User: The target is the bacterial nucleoid-associated protein DDY32_08230: MDMNMIMQQAKAMQEKMAKIQQDLANKSITGSAGGGMVQVTVTGQGDVISVAIEKTVIDPQEVEMLQDLVVAATNDALRKAKELSKQELAQLTGGLNLPGLTNFMQS

My starting antibody Fv is: VH: EVQLVQSGAEVKKPGESLKISCKGSGYSDAVYYDGWVRQMPGKGLEWMGYIFSEAPATRYSEKFKVQVTISADKSISTAYLQWSSLKASDTAMYYCARTIPILKKKIRREVWGQGTLVTVSS VL: DIVMTQTPLSLSVTPGQPASISCRSSQSLVNDFGVTPLHWYLQKPGQSPQLLIYEASKRDSGVPDRFSGSGSGTDFTLKISRVEAEDVGVYYCMQSVQRIRTFGQGTKVEIK

Predicted structure:
Amino acid sequence: MDMNMIMQQAKAMQEKMAKIQQDLANKSITGSAGGGMVQVTVTGQGDVISVAIEKTVIDPQEVEMLQDLVVAATNDALRKAKELSKQELAQLTGGLNLPGLTNFMQS
Amino acid sequence: EVQLVQSGAEVKKPGESLKISCKGSGYSDAVYYDGWVRQMPGKGLEWMGYIFSEAPATRYSEKFKVQVTISADKSISTAYLQWSSLKASDTAMYYCARTIPILKKKIRREVWGQGTLVTVSS
Amino acid sequence: DIVMTQTPLSLSVTPGQPASISCRSSQSLVNDFGVTPLHWYLQKPGQSPQLLIYEASKRDSGVPDRFSGSGSGTDFTLKISRVEAEDVGVYYCMQSVQRIRTFGQGTKVEIK
Repeated sequence: MDMNMIMQQAKAMQEKMAKIQQDLANKSITGSAGGGMVQVTVTGQGDVISVAIEKTVIDPQEVEMLQDLVVAATNDALRKAKELSKQELAQLTGGLNLPGLTNFMQS
Repeated sequence: EVQLVQSGAEVKKPGESLKISCKGSGYSDAVYYDGWVRQMPGKGLEWMGYIFSEAPATRYSEKFKVQVTISADKSISTAYLQWSSLKASDTAMYYCARTIPILKKKIRREVWGQGTLVTVSS
Repeated sequence: DIVMTQTPLSLSVTPGQPASISCRSSQSLVNDFGVTPLHWYLQKPGQSPQLLIYEASKRDSGVPDRFSGSGSGTDFTLKISRVEAEDVGVYYCMQSVQRIRTFGQGTKVEIK
């Protein structure tokens, strides 16, 4: 196992990680709160795309609740995006199992 | 009929931990807030904080925010108030109150628990 | 925190006579939407607090119409047109303009 081969594997891993991040940016995930009264859609990278709010929660007397529902739906969407990212990265590490790289990483 | 039932009275020593509960029964398919109120012997009402039924969105009065932890389990319609280390000055009656917005009628329903007496003495 | 100040702190009333309790806040309780989240509670002896008036002037369900709330900005009043024996207890105002809510000190109402 020479150093050039290790460097090529590191470069290939960097390229695959960049591709995964690009692919996550093109995926969308929706979180919700209050049985769907507020829905927030994010990318796989966690960028917020949209918010949908049912008319029944649009009430000046219930502004605190609307704010709390938006926070809850956003956090639900971000949690799902983090789980998706974790699943995608796990597939990457499962595909990089080469002799010598394993020994190098263990040392 | 919506009811809030609090856990029973507690007698504790300083330094012990405690977690008291407030369980909603009856109709509870809506979003709601559970607030906690302290009443020291012979004193007035003190608002401690609340928790939103959707995810752990809590707010604390500044006086209480390092003294207690408010938590909930929506699956059993229950809120909790917790101390990691009780002091004698924590001796008080503790009430929970649930606020339930009824959005179609643009009203709120407010329900109070019966109170939990906590006594902390050497 | 918004400080809520009640006057008087104690009130002794002949049955059938009116009573009036004042609540003043350290800052305006009118929110950006024109709502005034100022509430009145009664705690009868040995009981949990119960809501009487919400949003300054609205009676909670089942509250007798002898109870009325008024006021705006920083000055609020709870009136009982004719005090009955069942009205004995401690009355509290409470604001929820801010997420950190605060109570007044309470006003004890007794029968002479």

Where do they meet?

Reply: All structures and binding effects here are computed, not measured. Numbering is sequential along each chain; binder residues carry VH or VL, and the rest are the target's.

The Fv covers a loop and helix from P60 to A72, where acidic E62, E64 and D68 lie among hydrophobic V63, M65 and L69. Each mutant is compared with the parent sequence, meaning the best design so far.

User: VH P101 rests against E62 and M65. Is VH P101→F affinity-enhancing, affinity-reducing or neutral?

Reply: Affinity-enhancing, by prediction, so this becomes the parent sequence. Phenylalanine meets the same residues, and its larger ring probably covers them better. Nearby VH L103, VH K104 and VH K106 gain contacts with G34, M37 and T56, respectively, though some contacts with E64 and M65 are lost elsewhere.

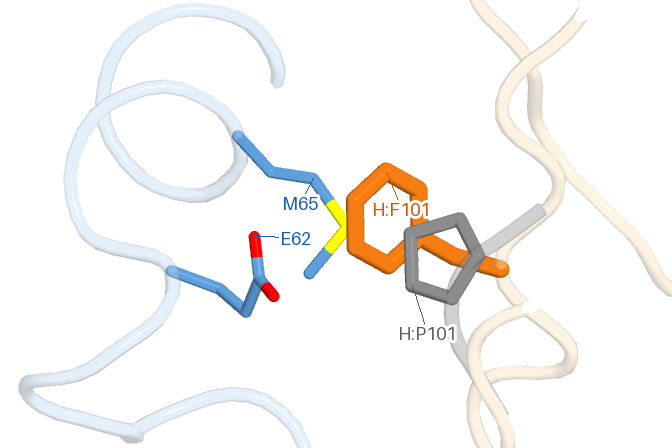
VH P101→F beside E62 and M65, with the old side chain gray, the new one orange and target residues blue. Each close-up shows one of several predicted models, with close polar atoms joined by dashes; the text goes by what most predictions agree on, which may be fewer bonds.

User: VL E55 touches Q61 near the like-charged E62. VL R99 lies against E64, hydrogen-bonds to Q67 and forms a salt bridge with D68. Would switching to VL E55→T plus VL R99→Y improve our hit?

Reply: No, it's predicted to be a lateral change, and the parent sequence stays. Threonine only grazes Q61, while tyrosine keeps just the E64 contact. New interactions may compensate: VH R59 pairs with D68, VH Y50 hydrogen-bonds to E64, and VL K58 to Q61.

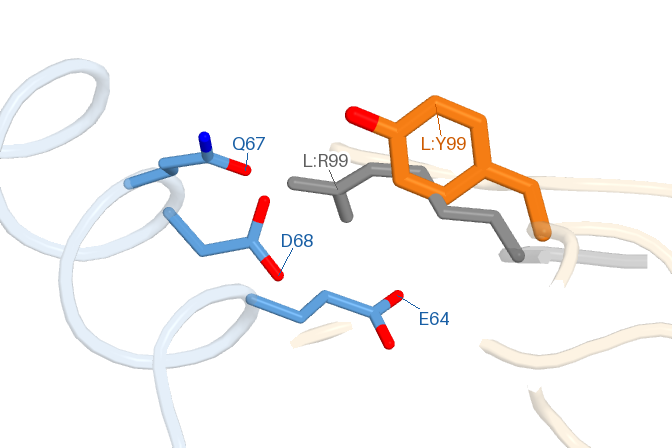
VL R99→Y with target E64, Q67 and D68.

User: VH A55 touches A72, and VL P37 has no stable contact with the target. True or false: VH A55→L with VL P37→K would cost some binding.

Reply: False; predicted binding improves, and both edits are carried forward. Leucine reaches V71 as well as A72, plausibly suiting this hydrophobic patch of helix, while lysine donates a hydrogen bond to the Q61 backbone. Either edit, or both, could be responsible.

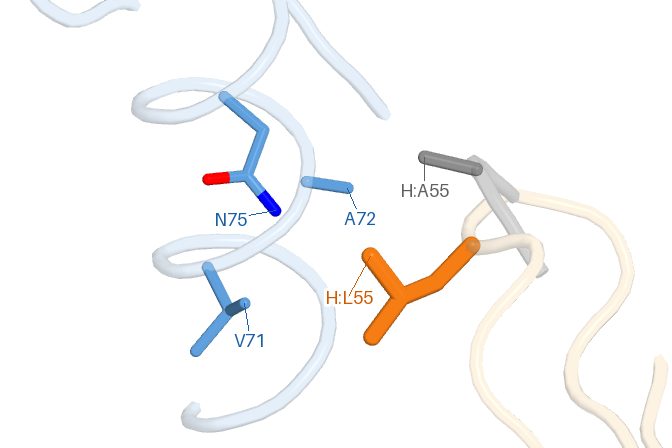
VH A55→L with target V71, A72 and N75.

User: VL F33 sits against P60 and V63, while VL R99 engages E64, Q67 and D68. I need a binder at least as good as the parent sequence. Does VL F33→M with VL R99→F clear that bar?

Reply: No, its predicted binding falls short, so neither edit is kept. Methionine preserves the P60 and V63 contacts, but phenylalanine finds no lasting partner, and VL R101 loses its salt bridge to E64. Removing a positive, hydrogen-bonding side chain from an acidic patch is a likely cause, although the edits aren't separated.

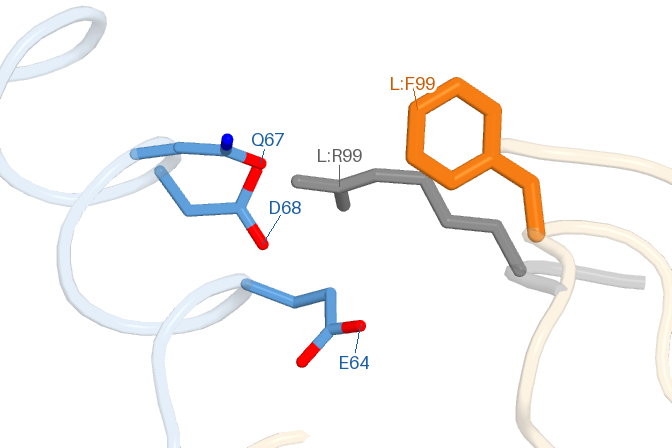
VL R99→F with target E64, Q67 and D68.

User: VH Y33 lies against M65 and D68 and hydrogen-bonds to the latter. Imagine a mutant with VH Y33→I plus VL R99→H, again replacing the arginine at E64, Q67 and D68. How would its affinity compare?

Reply: Its predicted affinity is far lower, and the parent sequence stands. The Fv cannot be placed reliably on the target, so its new contacts are unknown. Replacing two polar partners of D68 together may be more than the interface can absorb.

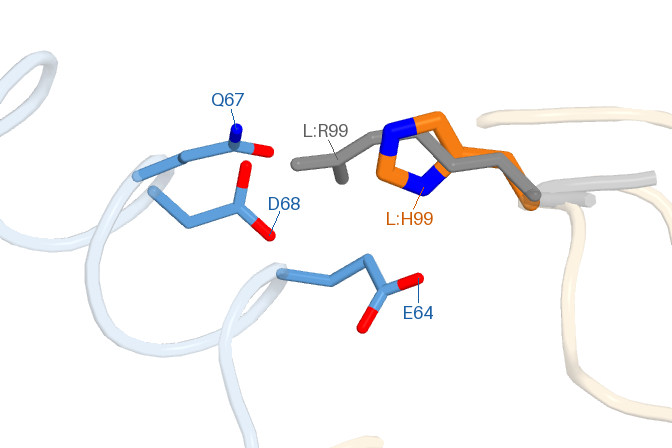
VL R99→H with target E64, Q67 and D68.

User: VH T58 makes no consistent contact with the target. Does binding survive VH T58→P intact?

Reply: Yes, and it is predicted to improve, so the edit joins the parent sequence. Proline doesn't engage the target either. Elsewhere, the VL R99 backbone gains a hydrogen bond to E64, and VL E55 no longer sits close to E62. Proline might stiffen CDR-H2 in a useful shape, but no direct contact explains the gain.

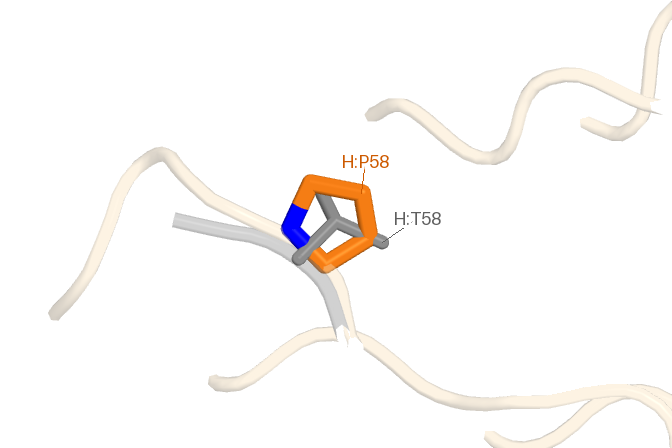
VH T58→P, with no target residue near enough to draw.

User: VH Y33 touches M65 and bonds to D68, while VL R101 forms a salt bridge with E64. How would you classify VH Y33→H with VL R101→G?

Reply: Affinity-reducing in the predictions, so both edits are dropped. Histidine merely brushes D68, glycine offers E64 nothing, and the VL R99 backbone loses its bond to E64. Losing tyrosine's reach and hydroxyl may be the cost, though glycine could also loosen CDR-L3.

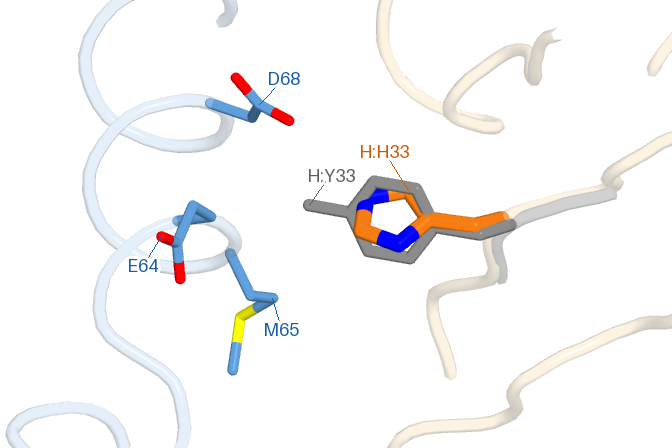
VH Y33→H with target E64, M65 and D68.

User: VH L103 nestles among G34, M37, V57 and M65. Would swapping the parent sequence for the VH L103→Y mutant be an improvement?

Reply: No, computed binding is about the same, and leucine stays. Tyrosine lies against G34 and G35, giving up the hydrophobic side chains. Its flat ring on exposed glycines, along with a new contact between VH K104 and target E54, may offset that loss.

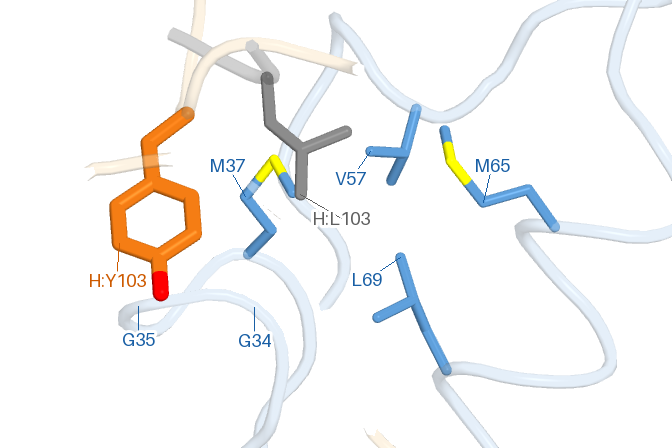
VH L103→Y with target G34, G35, M37, V57, M65 and L69.

User: VL R101 pairs with E64. True or false: VL R101→H alone would cost some binding.

Reply: False; binding is predicted to be retained, with no gain to carry forward. Histidine has no persistent target contact, which suggests this salt bridge adds little, perhaps because VL R99 still engages E64.

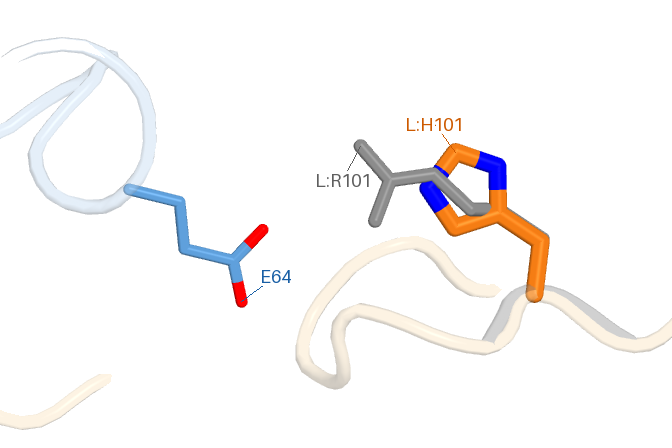
VL R101→H with target E64.

User: VH L55 covers D68, V71 and A72. Is the VH L55→I mutant at least as good as the parent sequence?

Reply: Yes, it matches it in modelled affinity, though leucine is kept. Isoleucine covers the same residues, so this patch seems indifferent to how a hydrophobic side chain of that size branches.

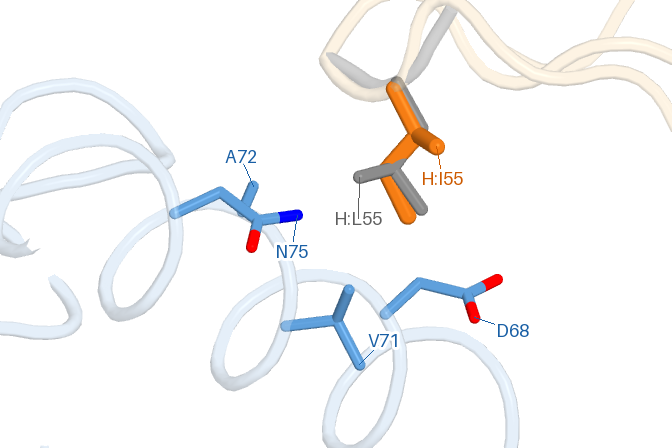
VH L55→I with target D68, V71, A72 and N75.

User: VH K104 leans on M37. If a mutant differs only by VH K104→R, how does its affinity compare?

Reply: Expected affinity is roughly unchanged, so lysine remains. Arginine keeps the M37 contact and adds a hydrogen bond to the G35 backbone. That bond may do little more than replace one with water.

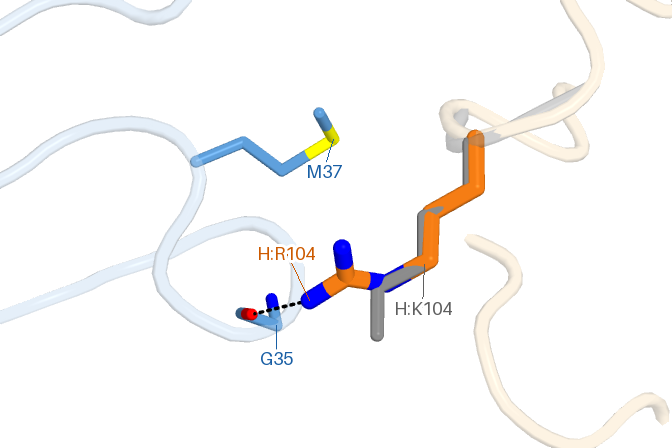
VH K104→R with target G35 and M37.

User: VH R108 forms a salt bridge with E62. Does binding survive VH R108→K?

Reply: Yes, it is predicted to stay intact, and the parent sequence is unchanged. Lysine keeps the bridge and also rests against E62, so either positive side chain appears to serve.

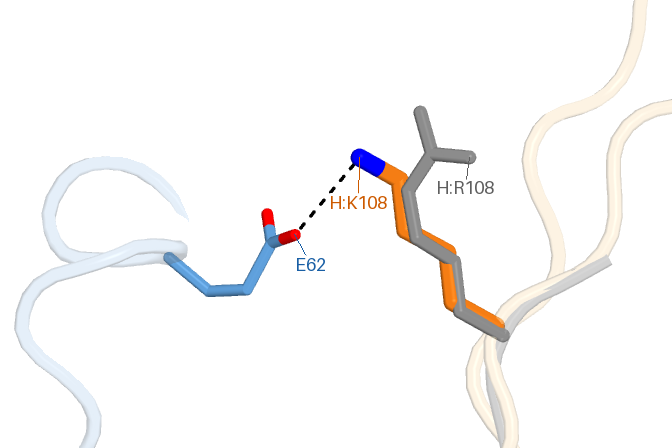
VH R108→K with target E62.

User: VL E55 touches Q61 and hydrogen-bonds to it. Does VL E55→N enhance affinity, reduce it or leave it alone?

Reply: The prediction is neutral, and the edit isn't adopted. Asparagine still hydrogen-bonds to Q61, suggesting that a negative charge is unnecessary here.

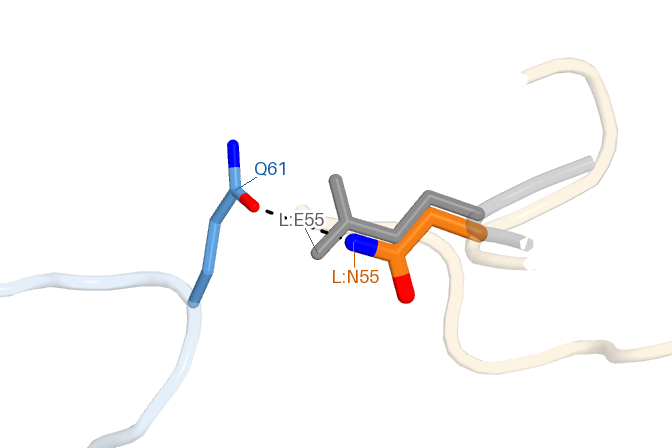
VL E55→N with target Q61.

User: VL R101→D reverses the charge of a residue paired with E64. Would that mutant improve our hit?

Reply: No, it's a sideways move in predicted binding, so arginine stays. Aspartate makes no stable target contact and may be too short to feel much repulsion from E64. As with histidine, the bridge looks dispensable.

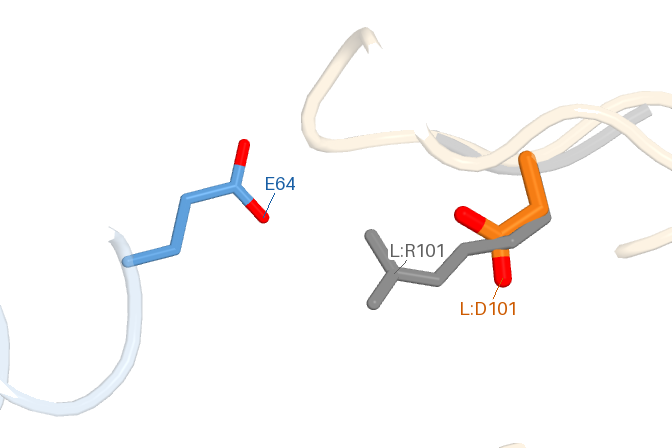
VL R101→D with target E64.

User: Which design comes out best overall?

Reply: The one carrying VH A55→L, VH T58→P, VH P101→F and VL P37→K. It is predicted to bind far better than the start, with a confidently modelled interface: VH: EVQLVQSGAEVKKPGESLKISCKGSGYSDAVYYDGWVRQMPGKGLEWMGYIFSELPAPRYSEKFKVQVTISADKSISTAYLQWSSLKASDTAMYYCARTIFILKKKIRREVWGQGTLVTVSS VL: DIVMTQTPLSLSVTPGQPASISCRSSQSLVNDFGVTKLHWYLQKPGQSPQLLIYEASKRDSGVPDRFSGSGSGTDFTLKISRVEAEDVGVYYCMQSVQRIRTFGQGTKVEIK

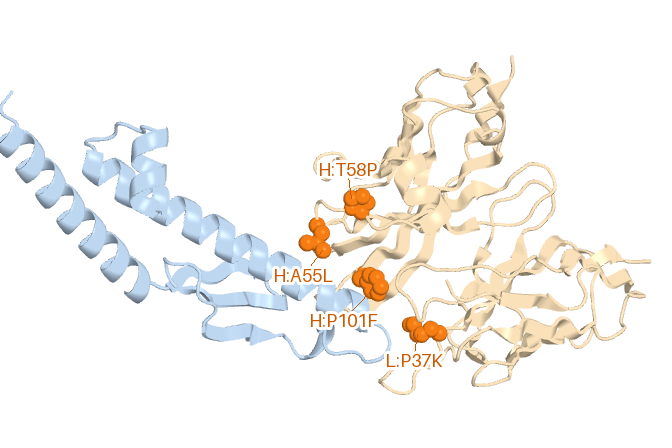
The final complex, with the target pale blue, the binder pale orange and side chains that differ from the start as orange spheres.

User: What does this target want from a binder?

Reply: The predictions favor hydrophobic cover combined with polar partners for the acidic residues. That means phenylalanine over proline at VH 101, against E62 and M65, and leucine or isoleucine at VH 55, against V71 and A72. The leucine's benefit is not separated from that of VL K37, which bonds to the Q61 backbone. Proline is favored at VH 58, apparently indirectly.

VH Y33 and VL R99 appear to anchor the polar contacts around D68, while VL F33 covers P60 and V63, although none of them is edited alone. There is more latitude elsewhere: leucine or tyrosine at VH 103, lysine or arginine at VH 104 and VH 108, glutamate or asparagine at VL 55, and arginine, histidine or aspartate at VL 101.

Above all, the predictions argue against stripping D68 of its polar partners. Every mutant with weaker predicted binding replaces VH Y33, VL R99 or both, and in the one that replaces VL R99 without a penalty, VH R59 takes over the salt bridge to D68.